The target is a phospholipid-binding protein of the PBP family, or possibly one domain of it.

Target sequence: MTLAIRSDAFDDGEPIPRRFTGDGDNAIPSLTIDGIPPAAVELAVICHDPDAPGPGGFTHWTVYGLAPTTTTVEDADYREGPNDAGRSGWYAPKPPAGHGAHHYAFTVYALSRSVDGLPSRDEFLRSHVDAMVGQATLVGTYER

Starting nanobody, numbered sequentially along the chain: EVQLVESGGGLVQAGGSLRLSCVASGILVGKVTMAWYRQPPGNERDWVATIRGDEADAADSVKGRFTVSRDNAKNTLYLQMNSLEPEDTATYYCWDFFNQIWGQGTLVTVSS

This is the structural model for those sequences.
Amino acid sequence: MTLAIRSDAFDDGEPIPRRFTGDGDNAIPSLTIDGIPPAAVELAVICHDPDAPGPGGFTHWTVYGLAPTTTTVEDADYREGPNDAGRSGWYAPKPPAGHGAHHYAFTVYALSRSVDGLPSRDEFLRSHVDAMVGQATLVGTYER
Amino acid sequence: EVQLVESGGGLVQAGGSLRLSCVASGILVGKVTMAWYRQPPGNERDWVATIRGDEADAADSVKGRFTVSRDNAKNTLYLQMNSLEPEDTATYYCWDFFNQIWGQGTLVTVSS
């Protein structure tokens, strides 16, 4: 089975329900992971909006320390790293009104080497590009 | 409680300059991502500029004319606006991404 990330809340390429956004409850969507490569010792999950204004888009969530046996992210132990608002944890989608649909990419990275500490998205990508034994993306959309 | 108070707006002739200020309390402006937005009359709020860590960026429509900066000692965010055009007329707001809070706004009117 090929590495995949899914949500019960929306299908790939489809709208994120309002309750998971800044217009609703700021809830974290449920995420399910399948097809994890045998070489993986840890998973990371990152939510990034490349459509956001500002330098390099906007990272909404960085998640580290997921066991390679993880099936449902919300039920697992994990560590939350920085988002681009200046806090740790989940920053819910809230794109500018009238800006068109933004694409929120939830990417799972299967890693052959553990992640130390709580790197930013850019730091993680630089430090672990050589440890990625798989990756998969789920895209949700939202516009206001 | 976090509060953001904008000031420095007013009436200016086209080609002129203004510097807007956003004084913060309840947060440290140097520790969070901050932005300026503007709302032209009868329109939605548009992104103007963002400062994040040591990096800043601005919308294409104002790039080269507007500069966002901050003074951590005064806990104040600034927007330097040069070469103002009538289409820059708007109420300008500062935005705190950390707490998701707007200021009250300051009106800038650019006359031809």

All structures and binding effects described here are predicted by computation, not measured in a laboratory.

What happens when the nanobody takes glutamine in place of Val32 in CDR1, with leucine in place of Phe97, glutamine in place of Phe98 and valine in place of Asn99 in CDR3? The starting design has no reliable pose, so the old residues have no known contacts. The variant scores below it and is equally unplaced. The start remains the best design so far.

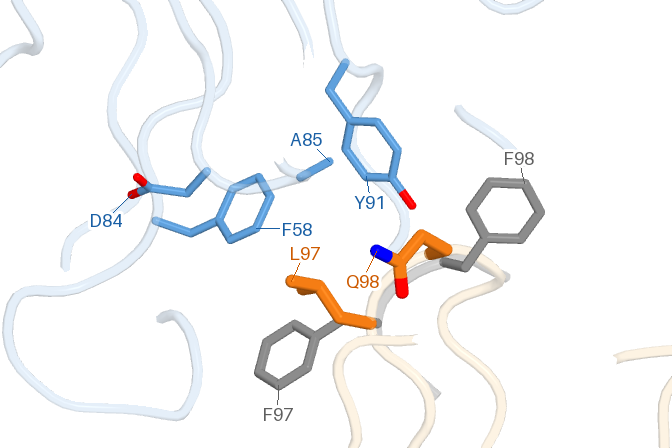
Binder substitutions Phe98 to glutamine and Phe97 to leucine, overlaid near target Phe58, Asp84, Ala85 and Tyr91, with old side chains gray, new ones orange and target residues blue. Only one of the repeated predictions is pictured each time, with dashes for its possible hydrogen bonds; the discussion ignores those that don't recur across predictions.

How does the binder fare with only glutamate in place of Lys31, in CDR1? The modelled interface deteriorates. This reverses a charge, but with no dependable pose before or after, contacts cannot explain the result.

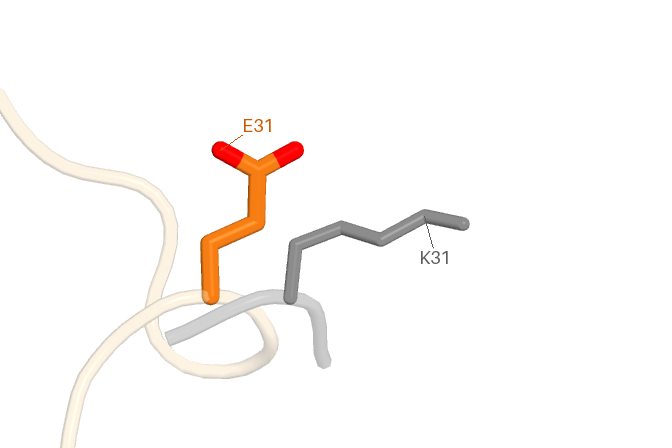
Glutamate in place of binder Lys31, with no target residue near enough to draw.

What about tyrosine in place of Arg52 and glycine in place of Asp57 in the binder's CDR2, plus arginine in place of Phe98 and serine in place of Gln100 in CDR3? This step scores below the start. Its position on the target stays uncertain, so no single substitution can be blamed.

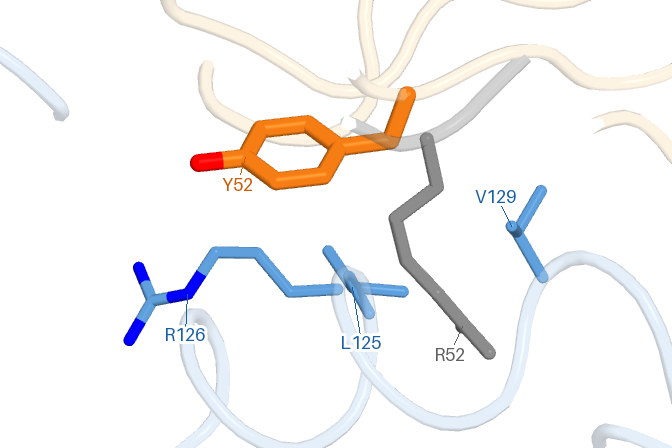
Tyrosine in place of binder Arg52, overlaid near target Leu125, Arg126 and Val129.

What does tryptophan in place of binder Asp57 do alone? The modelled interface deteriorates. Trading a small acid for a large aromatic ring offers more surface to bury, yet no settled pose emerges.

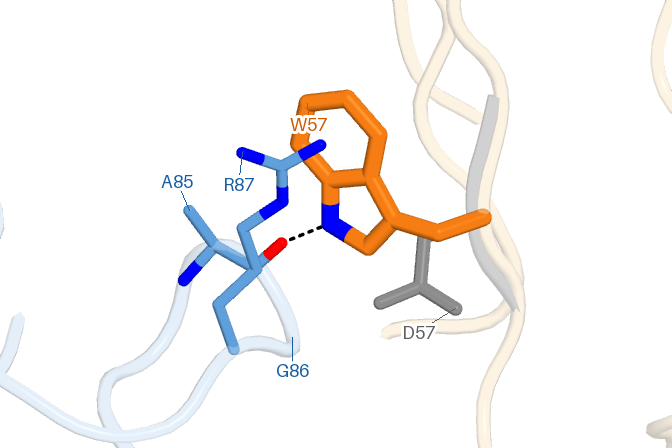
Tryptophan in place of binder Asp57, overlaid near target Ala85, Gly86 and Arg87.

Suppose the binder has valine in place of Thr33 in CDR1, asparagine in place of Arg52, tryptophan in place of Phe97 and leucine in place of Phe98? The combination scores below the start, and the model still cannot place it with confidence.

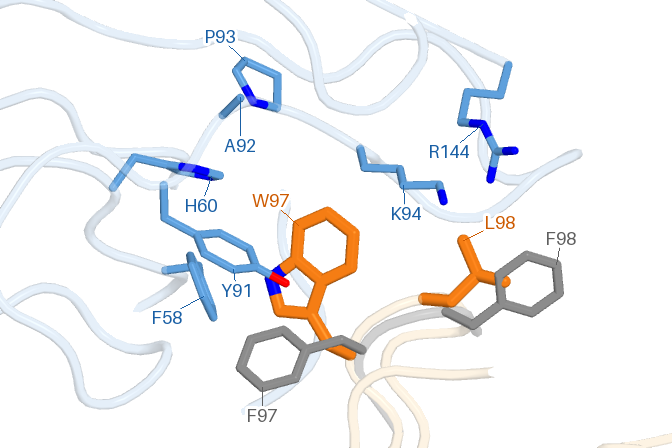
Binder substitutions Phe97 to tryptophan and Phe98 to leucine, overlaid near target Phe58, Tyr91 and Lys94.

What comes of leucine in place of binder Phe97 by itself? The modelled interface deteriorates. Leucine is hydrophobic but lacks the flat ring, which may matter here, though there is no trustworthy pose to confirm it.

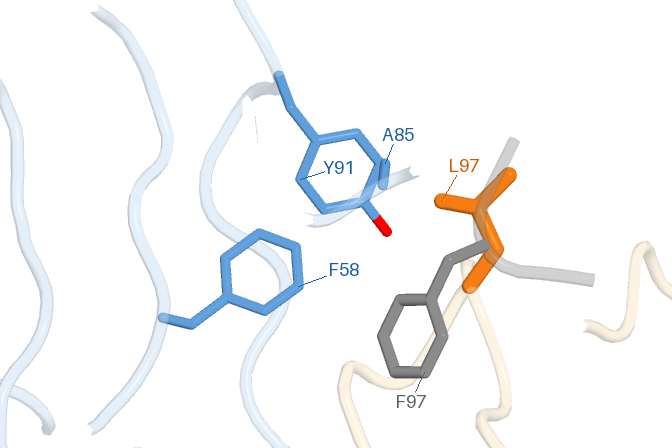
Leucine in place of binder Phe97, near target Phe58, Ala85 and Tyr91.

How about tyrosine in place of both Lys31 and Thr33, with leucine in place of Trp95 and isoleucine in place of Phe97? The variant scores below the start. Moving aromatic bulk from the binder's CDR3 to its CDR1 leaves the pose unresolved.

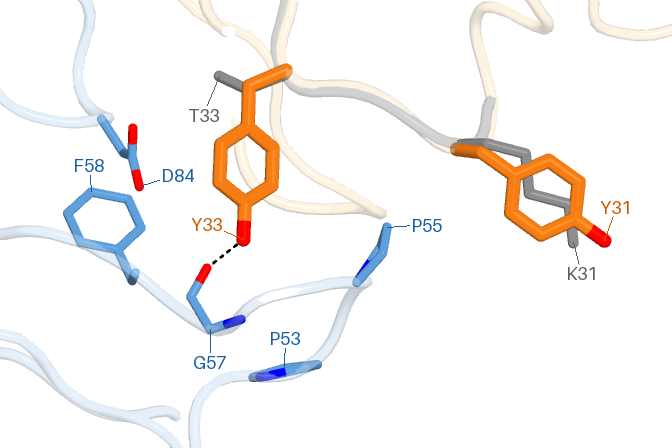
Tyrosines in place of binder Lys31 and Thr33, overlaid near target Pro53, Pro55, Phe58 and Asp84.

What if the binder carries threonine in place of Glu55 in CDR2, histidine in place of Phe97, aspartate in place of Phe98 and glutamine in place of Asn99? The modelled interface deteriorates. CDR3 becomes much more polar, but there are no dependable contacts to tie that to the outcome.

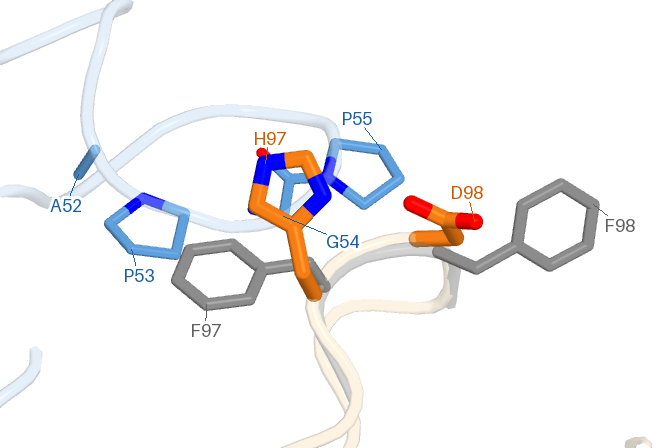
Binder substitutions Phe97 to histidine and Phe98 to aspartate, overlaid near target Ala52, Pro53, Gly54 and Pro55.

What is the effect of leucine in place of binder Gln100? It scores below the start, which is still the best design so far. Extra hydrophobicity here brings no clear pose.

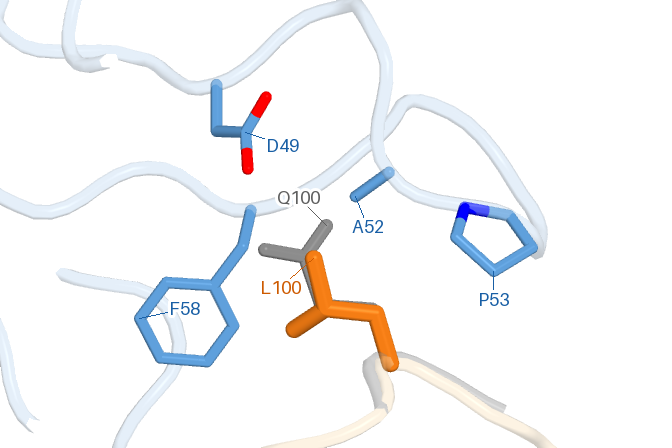
Leucine in place of binder Gln100, overlaid near target Asp49, Ala52, Pro53 and Phe58.

What follows from glutamate in place of Lys31, serine in place of Thr33, leucine in place of Asp57 and arginine in place of Gln100, all binder residues without known contacts? The modelled interface improves and a confident pose appears. All four are carried forward in the best design so far.

Binder Ser33 rests on target Ala85, shares a backbone-to-backbone hydrogen bond with it, and hydrogen-bonds to the backbone of target Asp84 and Gly86. A small hydroxyl side chain probably suits so close an approach. Binder Leu57 lies against target Pro55, a natural nonpolar pairing. Binder Arg100 lies along target Tyr91 and Lys94 and hydrogen-bonds to the backbone of Ala92, despite the like charge on that lysine. Binder Glu31 bonds to target Arg87 through its backbone, with no salt bridge. That substitution scored below the start alone, so it either depends on the others or simply rides along. None of the four can be credited separately.

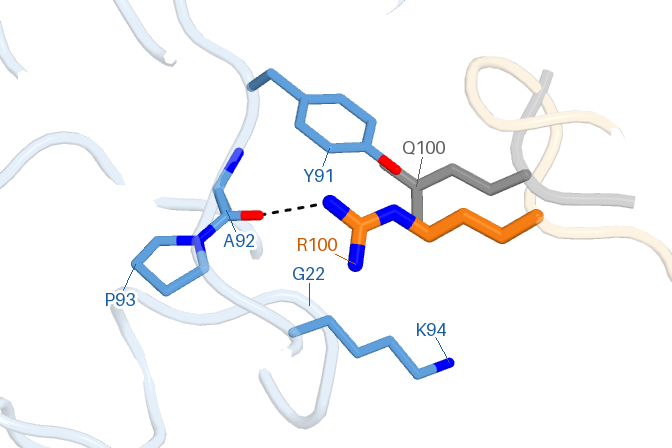
Arginine in place of binder Gln100, near target Tyr91, Ala92 and Lys94.

What happens with tyrosine in place of Leu57, leucine in place of Phe97, tyrosine in place of Phe98 and leucine in place of Arg100? Binder Leu57 and Arg100 hold the contacts just described. Binder Phe97 sits against target Phe58, Ala85 and Tyr91, with a backbone hydrogen bond to Tyr91, while binder Phe98 leans on target Arg87. The modelled interface deteriorates sharply, and the pose is lost. Four contact residues change at once, but both leucines also did poorly alone in the starting design, suggesting that they suit neither position.

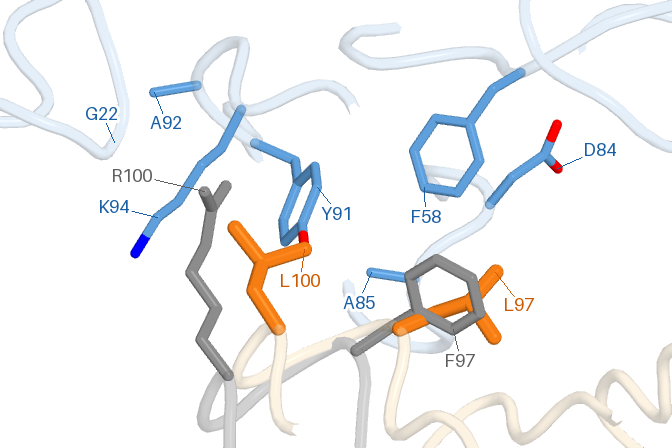
Leucines in place of binder Arg100 and Phe97, near target Phe58, Ala85, Tyr91 and Lys94.

And methionine in place of Arg52, arginine in place of Leu57, phenylalanine in place of Trp95 and methionine in place of Arg100? Binder Arg52 packs against target Asp84, forms a salt bridge with it and hydrogen-bonds to the backbone of target Gly57. Binder Trp95 only grazes target Tyr91, while Leu57 and Arg100 sit as before. This step scores far below the best design so far, with no reliable pose. Methionine keeps much of arginine's reach but not its charge or hydrogen-bond donors, which may account for part of the drop, as may a charge beside target Pro55.

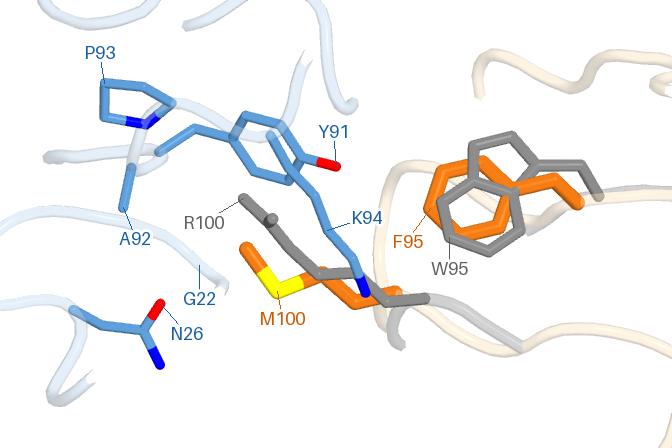
Binder substitutions Arg100 to methionine and Trp95 to phenylalanine, near target Asn26, Tyr91, Ala92 and Lys94.

What results from proline in place of both Ser33 and Arg52, glutamine in place of Phe98 and leucine in place of Arg100? In order, these binder residues meet the target at its Asp84 to Gly86 loop, at Asp84 and Gly57, at Arg87, and at Tyr91, Ala92 and Lys94. The modelled interface deteriorates greatly, and the binder can no longer be placed. Proline has neither a hydroxyl nor a backbone NH, so it probably breaks the bonding at position 33, though the other substitutions could cost as much.

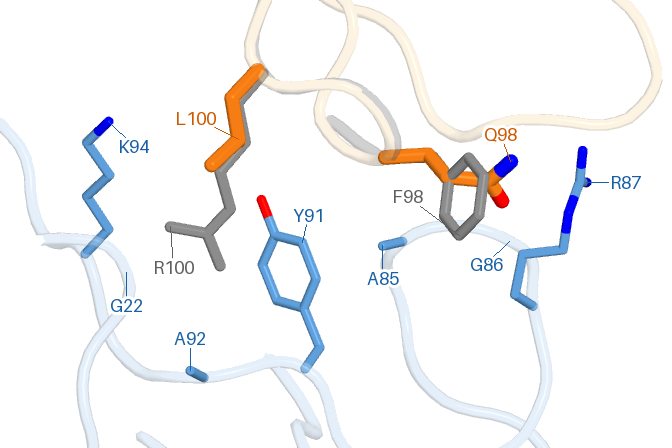
Binder substitutions Arg100 to leucine and Phe98 to glutamine, overlaid near target Arg87, Tyr91 and Lys94.

What does the binder make of tryptophan in place of Phe98, whose ring touches target Arg87? The variant scores far above the best design so far and takes over that role. Trp98 keeps the Arg87 contact and also reaches target Ala85 and Tyr91. The larger double ring likely fills space that phenylalanine leaves open, and its electron-rich face suits a neighbouring arginine. Here the predicted gain belongs to one substitution.

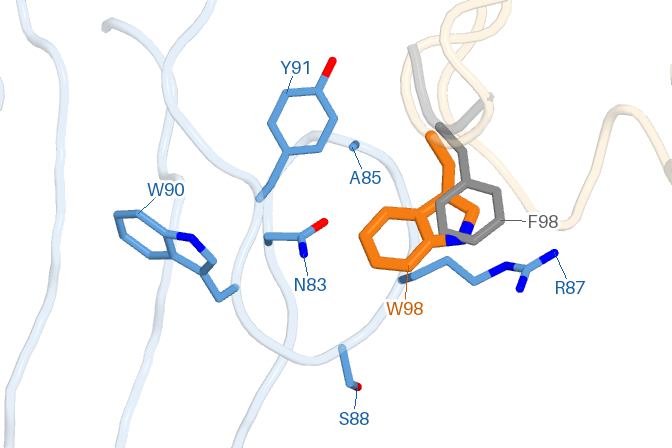
Tryptophan in place of binder Phe98, near target Ala85, Arg87 and Tyr91.

What about threonine in place of Leu28 in CDR1, arginine in place of Glu55, tyrosine in place of Ala58 in CDR2 and histidine in place of Asn99? None of these binder residues has a steady contact with the target. The modelled interface improves, and all four are kept. Binder Arg55 forms a salt bridge with Asp122, on a target helix. Binder Tyr58 brushes target Pro55, binder His99 brushes target Arg87, and Thr28 still has no lasting contact. Binder Arg52 loses its hydrogen bond to target Gly57. Turning an acid into a base near Asp122 is a plausible source of the gain, but it is not tested alone.

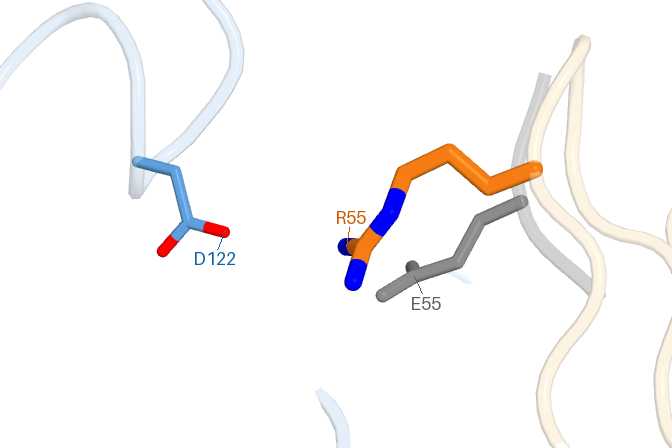
Arginine in place of binder Glu55, near target Asp122.

This last design is the best overall, scoring far above the start with a confident predicted interface.

Final nanobody: EVQLVESGGGLVQAGGSLRLSCVASGITVGEVSMAWYRQPPGNERDWVATIRGDRALYADSVKGRFTVSRDNAKNTLYLQMNSLEPEDTATYYCWDFWHRIWGQGTLVTVSS

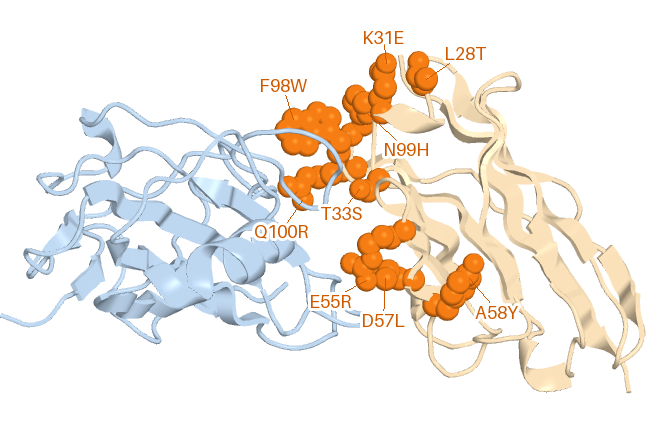
The final complex, with the target pale blue, the binder pale orange and side chains that differ from the start as orange spheres.

So what does this target want from a binder? The predictions favor aromatic rings in CDR3 against its loop-rich face: tryptophan at binder position 98, the best-supported choice, spanning target Ala85, Arg87 and Tyr91, and phenylalanine at 97 against target Phe58 and Ala85. They favor a small hydrogen-bonding residue at 33 for the backbone of target Asp84 to Gly86, next to the backbone bond from binder position 31 to target Arg87. Nonpolar side chains cover the target's Pro53 to Pro55 stretch, with framework Trp47 along it and Leu57 on Pro55. Arginines at binder positions 52 and 55 pair with target Asp84 and Asp122, and another at 100 reaches the backbone of target Ala92.

The predictions disfavor leucine at binder position 97 or 100. On evidence from combined substitutions only, they also argue against losing Arg52, putting proline at 33, or giving up the ring at 98.